# Antibody variants against a Desulfatibacillum anti-sigma factor antagonist

The target was an anti-sigma factor antagonist from Desulfatibacillum.

Target sequence: MRIHSKQEQDVMILTPMEKNIDASIQDEFKAALVEAIDEGHKKIVLDLSHVKFLDSSGLGVMVSMVKKLSGSGALAFCGIQEQVGQVFSLTRLDRVFNIYPNKNVALDALVSKGPATEGAV

Starting antibody Fv, numbered sequentially along each chain: VH: EVQLVQSGAEVKEPGSSVKVSCKASGGDFDTLTISWVRQAPGQGLEWMGVIVPGFGSTNYAQKFQGRVTITADESTTTVYMELSSLRSDDTALYYCARLSLLISPRGQVSIWLDPWGQGTLVTVSS VL: AIRMTQSPSSLSASVGDRVTITCRASQSIGYKLNWYQQKPGKAPKVLIYGASTLQSGVPSRFSGSGSGTDFTLTISRLQPEDFATYYCQQFKSDELSFGGGTKVEIK

Backbone model:
Amino acid sequence: MRIHSKQEQDVMILTPMEKNIDASIQDEFKAALVEAIDEGHKKIVLDLSHVKFLDSSGLGVMVSMVKKLSGSGALAFCGIQEQVGQVFSLTRLDRVFNIYPNKNVALDALVSKGPATEGAV
Amino acid sequence: EVQLVQSGAEVKEPGSSVKVSCKASGGDFDTLTISWVRQAPGQGLEWMGVIVPGFGSTNYAQKFQGRVTITADESTTTVYMELSSLRSDDTALYYCARLSLLISPRGQVSIWLDPWGQGTLVTVSS
Amino acid sequence: AIRMTQSPSSLSASVGDRVTITCRASQSIGYKLNWYQQKPGKAPKVLIYGASTLQSGVPSRFSGSGSGTDFTLTISRLQPEDFATYYCQQFKSDELSFGGGTKVEIK
């Protein structure tokens, strides 16, 4: 089991249990996110606290998934280690991604809303 | 294998703009991150900025802020760099390059440029 | 912005020589430095990333060392194909920057 999933209220929390988000698990990672979206989950927390390795392929998967949800739901990231944060800062993805320090903060941010809404403040 | 092919040389008047293209192939365009770097004749390399085409997210070097615009067209898998208010010291060879990255299991990050396009010469005549 | 100072700006060497090129950062950048080779009329090519890691396909006569502010590229036995300009580049900050380059010429 490489991706742990848990529903808290109307939020799906996805936790990759592998240290690596690279080409070797990219298809499984993408499939887990797509399955959650296809099952109707509109609020997703991606908990990256176990992830220690990321390459260009793994970053690309994250970009694709945020793009897929941007019109219909909310994707939040949490547990991001400093070096992943450097990549997000260089590319200004930190201004596009919803990033929280841990899953509890991310959960609180998403659960406080009704059904997924665009432009919520 | 990612390949980057750029548009041909251009000659421009001072005060005008130039838009250089960089067509990407051999990878998933949405997963690429593309930087632009220029080199004036007989000079060194100067980083201009970066785009994540999947979002259009950009970061520009302060020197070019306000004059440079980097955009992407997913349908043609092409990134563009536009430089406005051209002056003679903007004469240079303009490169696009893929920003490659690796974050090791110990959290050590590496970020470098590979591969590079062939370069586009822009000449600003007086 | 982090300023990168390379020295020497040029050098002349013979095939078989050991060549050393230095790069100094205006502030500590840790290990966050790359080395590129550029031959006349060609795009730059990465040789070393993260101060000391050789890119795939780069000959073992190239090595990188240093951390913090002072970095060195070494070519242990210069070959004819190594006559080129070499650039260091930092990736510590959100604004990437290059050194001024070191041209290695045949003596």
């Amino acid at each position: 089991m490489r991706i742990h999933s848990k529903q808290e209220q109307d939020v799906m929390i996805l936790t990759p249990m592998e240290k690596n988000i690279d080409a070797s698990i990219q298809d499984e990672f993408k499939a887990a996110l797509v399955e959650a979206i296809d099952e109707g989950h509109k609020k997703i927390v991606l908990d990256l606290s176990h992830v220690k390795f990321l390459d260009s392929s793994g970053l690309g998967v994250m970009v694709s998934m945020v793009k897929k949800l941007s019109g219909s739901g909310a994707l939040a990231f949490c547990g991001i280690q400093e070096q992943v944060g450097q990549v997000f800062s260089l590319t200004r993805l930190d201004r596009v991604f919803n990033i929280y320090p841990n899953k509890n903060v991310a959960l609180d941010a998403l659960v406080s809303k009704g059904p997924a809404t665009e432009g919520a403040v | 294998e990612v390949q980057l092919v750029q548009s041909g040389a251009e000659v421009k008047e001072p005060g005008s703009s130039v838009k250089v293209s960089c067509k990407a192939s051999g990878g998933d365009f949405d997963t690429l991150t593309i930087s632009w770097v220029r080199q004036a004749p007989g000079q060194g390399l100067e980083w201009m900025g970066v785009i994540v085409p999947g979002f259009g997210s950009t970061n520009y070097a302060q020197k070019f802020q306000g004059r440079v615009t980097i955009t992407a067209d997913e349908s043609t898998t092409t990134v563009y760099m536009e430089l406005s208010s051209l002056r003679s010291d903007d004469t240079a060879l303009y490169y696009c390059a893929r920003l490659s990255l690796l974050i090791s299991p110990r959290g050590q990050v590496s970020i470098w440029l590979d591969p590079w396009g062939q370069g586009t010469l822009v000449t600003v005549s007086s | 912005a982090i300023r990168m100072t390379q020295s020497p700006s040029s050098l002349s060497a013979s095939v078989g020589d050991r060549v050393t090129i230095t790069c100094r950062a205006s502030q500590s950048i840790g290990y966050k430095l790359n080395w590129y080779q550029q031959k006349p009329g060609k795009a730059p090519k990465v040789l070393i990333y993260g101060a000391s890691t050789l890119q795939s396909g780069v000959p073992s006569r190239f090595s990188g060392s240093g951390s913090g502010t002072d970095f060195t590229l070494t070519i242990s036995r210069l070959q004819p194909e190594d006559f080129a300009t070499y650039y260091c580049q930092q990736f510590k900050s959100d604004e990437l920057s290059f050194g001024g380059g070191t041209k290695v010429e045949i003596k």

Binding was never measured, and all the structures and outcomes described here were computed.

## 1. Light Y31->H and light K32->G

The variant carrying light Y31->H and K32->G, both in CDR-L1, was predicted to bind the target about as well as the starting design. Position 31 made no stable contact as either tyrosine or histidine. Light K32 had hydrogen-bonded to target Q86, a bond that glycine had no side chain to keep, and light D94 lost its hydrogen bond to the backbone of target L90.

Meanwhile, heavy L99, V109 and I111 gained packing against target L90, Q86 and V87, respectively, which may have offset the losses. Neither mutation was carried forward.

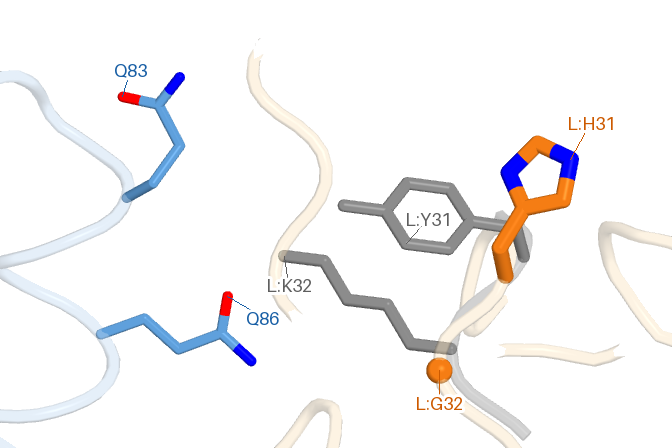
Light Y31->H and K32->G near target Q83 and Q86, with old side chains in gray, new ones in orange and target residues in blue. In every panel, a dashed line is a polar contact in that particular model; the text counts only contacts that most of the models share.

## 2. Heavy P105->Q

In the prediction, the heavy P105->Q variant looked like neither a better nor a worse binder than the starting design. The proline, in CDR-H3, had rested against F53 in a target loop. Glutamine kept that contact and also reached target N20, packing against it and forming a hydrogen bond. Such a bond replaces bonds to water and often yields little net gain, which may have been the case here. Proline was retained.

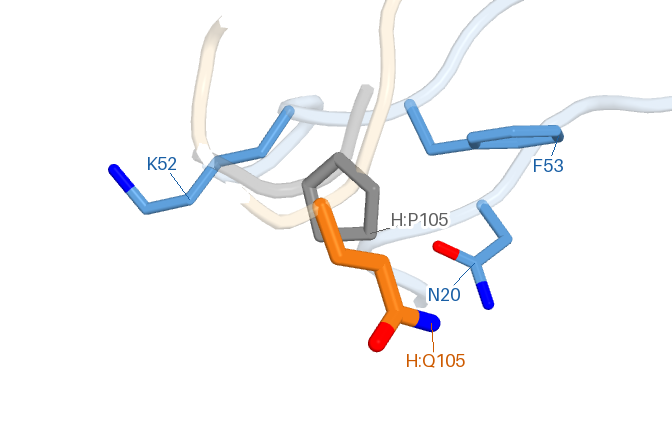
Heavy P105->Q with target N20, K52 and F53.

## 3. Heavy S104->T

Heavy S104->T, compared with the starting design, was predicted to preserve affinity for the target. Serine and threonine alike only grazed target K52 and F53 from this CDR-H3 position. The added methyl group apparently found nothing useful to fill, and the mutation was not kept.

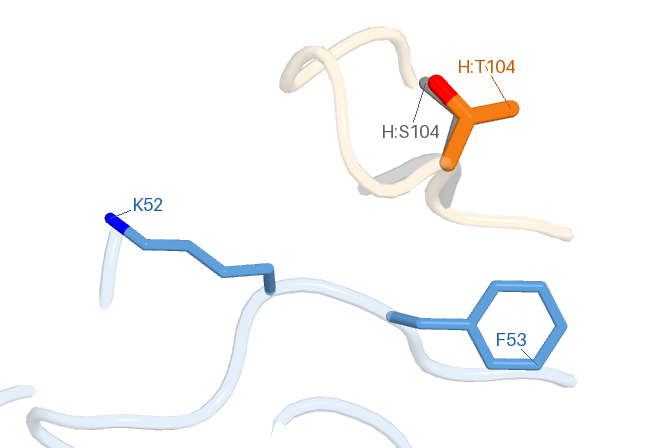
Heavy S104->T beside target K52 and F53.

## 4. Heavy V109->F

As a result of heavy V109->F, predicted affinity toward the target fell. The CDR-H3 valine had packed against Q83 on a target helix, and phenylalanine extended the contact to V87. However, the backbone of light F91 lost its hydrogen bond to target Q86. The large, rigid ring may have gained its hydrophobic contact at the expense of the neighboring fit, so valine stayed.

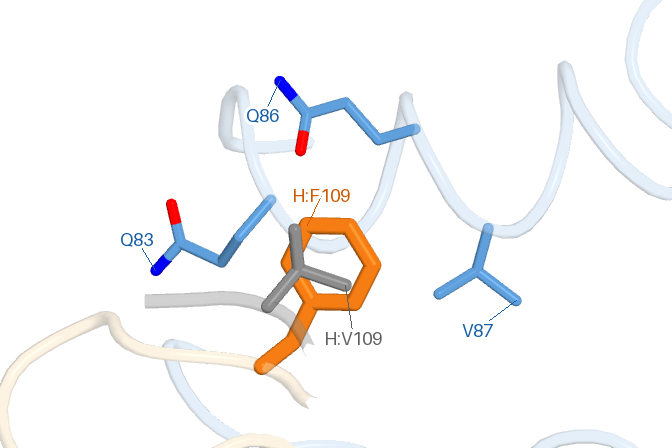
Heavy V109->F with target Q83, Q86 and V87.

## 5. Heavy G54->L

The heavy G54->L variant was expected to bind about as well as the starting design. Glycine at this CDR-H2 position had made only glancing contact with target V63 and K67, whereas leucine packed against both and against S64.

In exchange, heavy D30 lost its salt bridge to target K67, heavy V52 came away from V63, and heavy S57 lost its hydrogen bond to the backbone of R92. Leucine seemed to trade existing interactions for new ones, and it was not adopted.

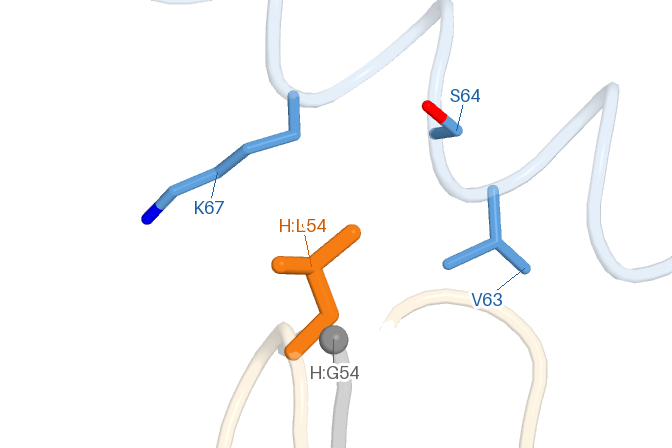
Heavy G54->L with target V63, S64 and K67.

## 6. Heavy L101->E

The heavy L101->E variant looked, as modelled, like a far worse binder than the starting design. This CDR-H3 leucine had packed against target D55, S56, L59 and V87, while its backbone hydrogen-bonded to S56. Glutamate kept only the packing with D55 and V87. Nearby, heavy L102 left target F53, and heavy I103 lost its backbone-to-backbone hydrogen bond with L54.

Heavy V52 also parted from target V63, and new packing by heavy L99 on L90 and heavy I111 on Q86 did not compensate. A carboxylate is costly to remove from water, and this one lay between a hydrophobic surface and the like charge of target D55. That mismatch probably unsettled the loop. Leucine was retained.

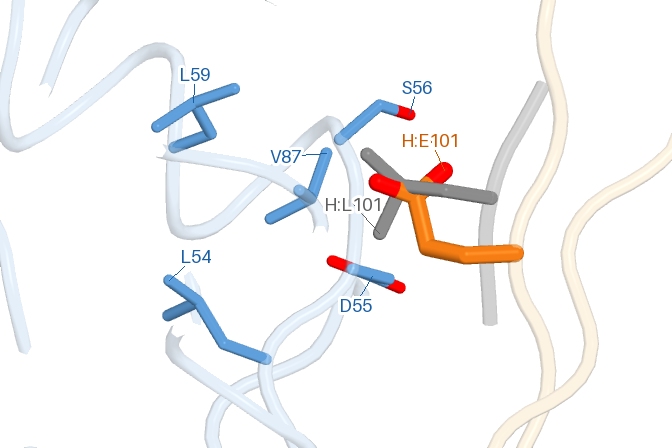
Heavy L101->E with target L54, D55, S56, L59 and V87.

## 7. Heavy N59->S

Relative to the starting design, heavy N59->S was predicted to reduce affinity. The asparagine, in CDR-H2, had hydrogen-bonded to the backbone of target L90 and to R92, and had packed against that arginine. Serine only brushed R92 and R95, presumably being too short to make the same bonds.

Heavy V52 also lost its packing against target V63, T91 and L93. The variant gained a hydrogen bond from the heavy G54 backbone to K67, and packing of heavy V109 against Q86 and V87, but these were not enough. The starting design remained the best design so far.

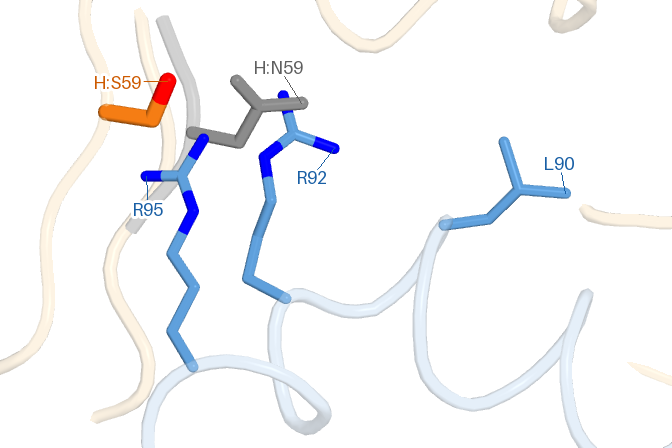
Heavy N59->S with target L90, R92 and R95.

## 8. Heavy S57->T and heavy S104->G

With heavy S57->T in CDR-H2 and heavy S104->G in CDR-H3, computed affinity toward the target rose. Serine 57 had hydrogen-bonded to the backbones of target T91 and R92. Threonine kept the bond to T91 and packed against R92 instead, as suits a side chain offering both a hydroxyl and a methyl group.

Glycine 104, like the serine before it, scarcely met target K52 and F53, although it may have let the loop bend more easily. Neither mutation was tested alone, so the gain belonged to the pair. Both were carried forward in the new best design so far.

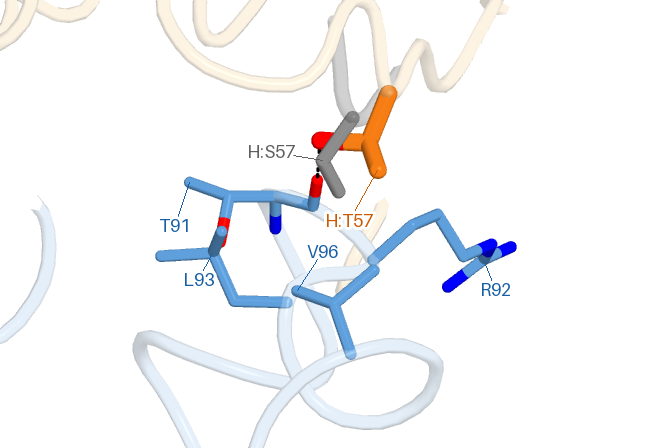
Heavy S57->T with target T91, R92, L93 and V96.

## 9. Heavy N59->Y

The heavy N59->Y variant was predicted to bind far worse than the best design so far. Tyrosine lost the asparagine's hydrogen bonds to target R92 and the L90 backbone, and lay only loosely near R92 and R95. Heavy W47, in the framework, came off target L90, and heavy V52 came off T91 and L93, despite added packing by heavy I103 on F53 and heavy V109 on Q86 and V87.

A smaller and a larger side chain had now both broken the same bonds. This suggested that the site needed the particular reach and geometry of the asparagine amide, which was kept.

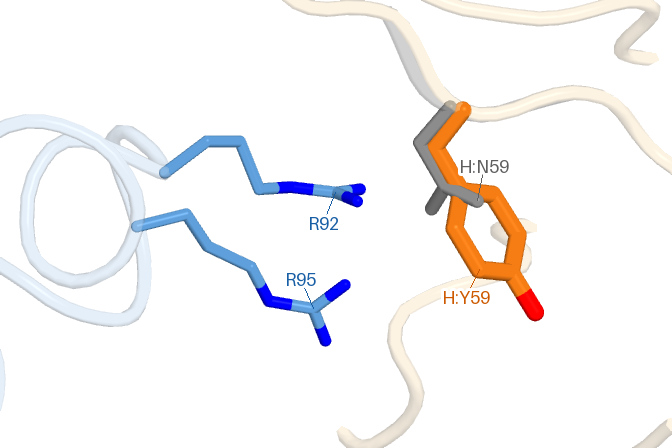
Heavy N59->Y near target R92 and R95, with the old binder laid onto the new pose.

## 10. Heavy S100->N

The heavy S100->N variant appeared, by prediction, to be on a par with the best design so far. Both serine and asparagine made only marginal contact with target S56 from this CDR-H3 position. The adjacent heavy L101 lost its packing against D55 and S56 at no evident cost, hinting that the damage from L101->E had come from more than lost packing on these polar residues. Serine stayed.

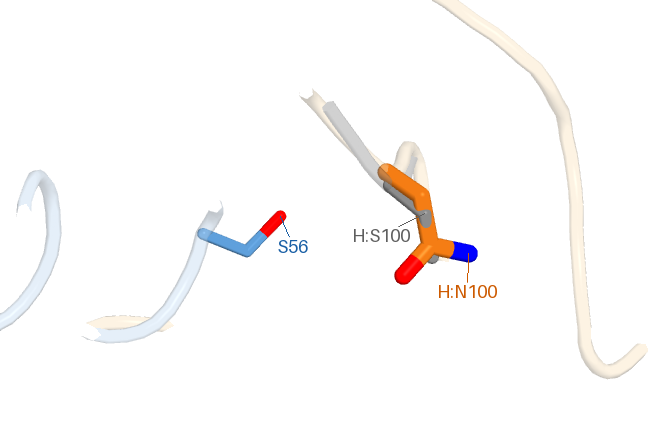
Heavy S100->N beside target S56.

## 11. Heavy G54->A

Heavy G54->A, compared with the best design so far, was predicted to enhance affinity. The contacts did not explain this. The glycine backbone had by now formed a hydrogen bond to target K67, whereas alanine only skimmed V63 and K67, and heavy F55 lost its packing against F97.

Alanine restricts the backbone more than glycine does, so it may have steadied CDR-H2 without the bulk that had seemed to displace neighboring contacts in the leucine variant. The mutation joined the best design so far.

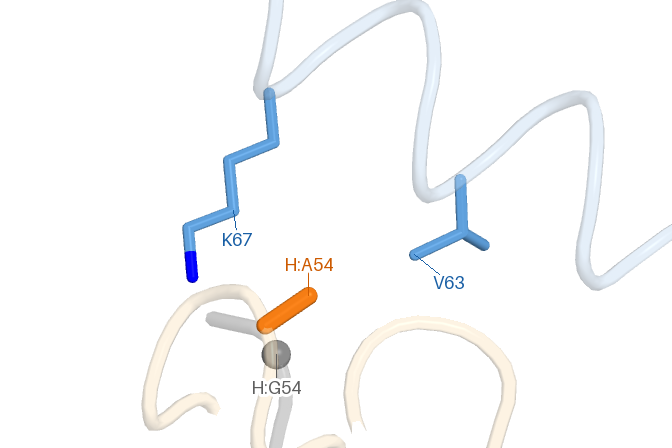
Heavy G54->A with target V63 and K67.

## 12. Heavy R106->P

Following heavy R106->P, the predicted affinity increased again. The CDR-H3 arginine had held no lasting contact with the target. Proline packed against the helical residues E82 and Q83, and heavy I103 gained packing against target V87.

Arginine might seem the natural partner for a glutamate, but it had formed no salt bridge with E82. The compact proline ring plausibly both fitted the helix surface and held the loop in a useful shape. This variant became the best design so far.

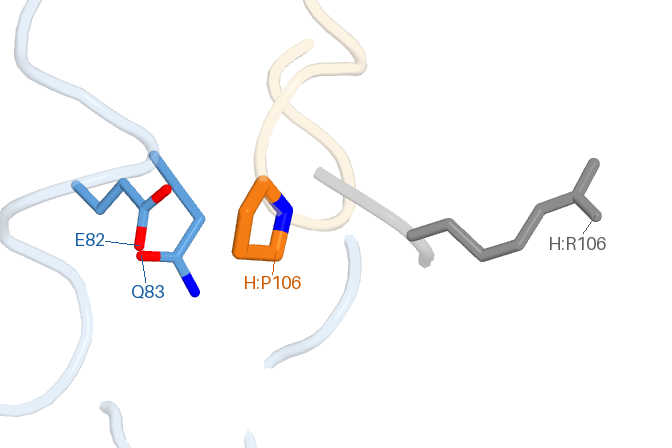
Heavy R106->P with target E82 and Q83, with the old binder laid onto the new pose.

## 13. Heavy G104->N and light F91->D

The variant combining heavy G104->N in CDR-H3 with light F91->D in CDR-L3 was expected to bind worse than the best design so far. Asparagine packed against target F53, which glycine had hardly reached, and heavy P105 gained contact with K52. Light position 91 kept its hydrogen bond to target Q86, which came from the backbone.

However, heavy P106 left target E82 and Q83, and heavy I103 left V87, undoing the contacts gained with R106->P. Asparagine may have drawn the loop toward F53, or replacing an aromatic ring with a charge may have weakened the loop's support from the light chain. The two effects could not be separated, and neither mutation was kept.

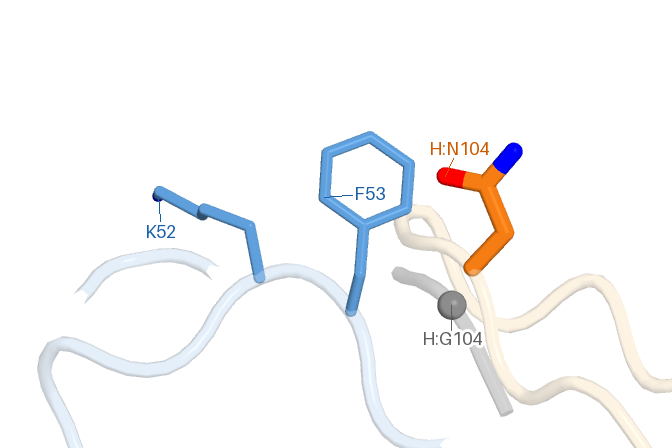
Heavy G104->N with target K52 and F53.

## 14. Heavy V109->I

The heavy V109->I variant looked, in the model, neither better nor worse than the best design so far. Valine now packed against target Q86, and isoleucine did the same, although heavy I103 lost contact with V87 and heavy P106 with E82. Together with the earlier phenylalanine result, this suggested room for a modestly larger branched side chain, but not for an aromatic ring. Valine was retained.

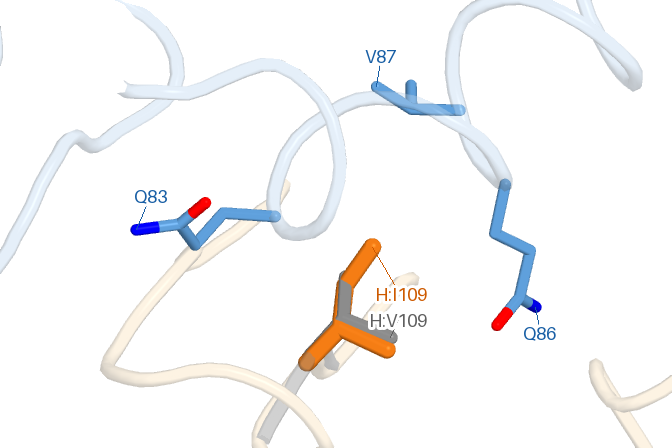
Heavy V109->I with target Q83, Q86 and V87.

## The final design

The best design overall carried heavy G54->A, S57->T, S104->G and R106->P, with an unchanged light chain. It was predicted to bind far better than the starting design, and its interface was modelled with confidence.

Final sequence: VH: EVQLVQSGAEVKEPGSSVKVSCKASGGDFDTLTISWVRQAPGQGLEWMGVIVPAFGTTNYAQKFQGRVTITADESTTTVYMELSSLRSDDTALYYCARLSLLIGPPGQVSIWLDPWGQGTLVTVSS VL: AIRMTQSPSSLSASVGDRVTITCRASQSIGYKLNWYQQKPGKAPKVLIYGASTLQSGVPSRFSGSGSGTDFTLTISRLQPEDFATYYCQQFKSDELSFGGGTKVEIK

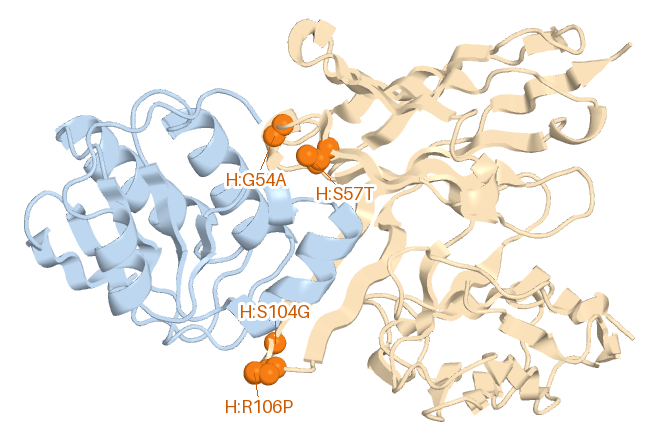
The whole final complex, with the target in pale blue, the binder in pale orange and side chains that differ from the start as orange spheres.

## What the target wanted from a binder

The predictions favored hydrophobic side chains anchored by hydrogen bonds to the target backbone. In CDR-H3, heavy L101 covered target L59 and V87 and bonded to S56, while heavy I103 paired with the L54 backbone and packed against V84 and V87. Around them, the favored choices were proline at heavy 106 and valine or isoleucine at 109. In CDR-H2, they were alanine at heavy 54, threonine at 57 (tested only with glycine at 104) and asparagine at 59, the last two bonding to the backbones of target T91 and L90.

Several positions that were never varied also carried the modelled interface. Heavy V52 and F55 covered the patch formed by target V63, V66, T91, L93 and V96, and heavy W47, heavy I111, light D94 and light L96 surrounded L90. The acidic heavy D30 and E74 met target K67, and heavy D28 met K30.

The predictions argued against a negative charge at heavy 101, serine or tyrosine at heavy 59, an aromatic ring at heavy 109, and the pairing of heavy N104 with light D91. Extra contacts from a larger side chain brought no predicted benefit when neighboring interactions were lost in return.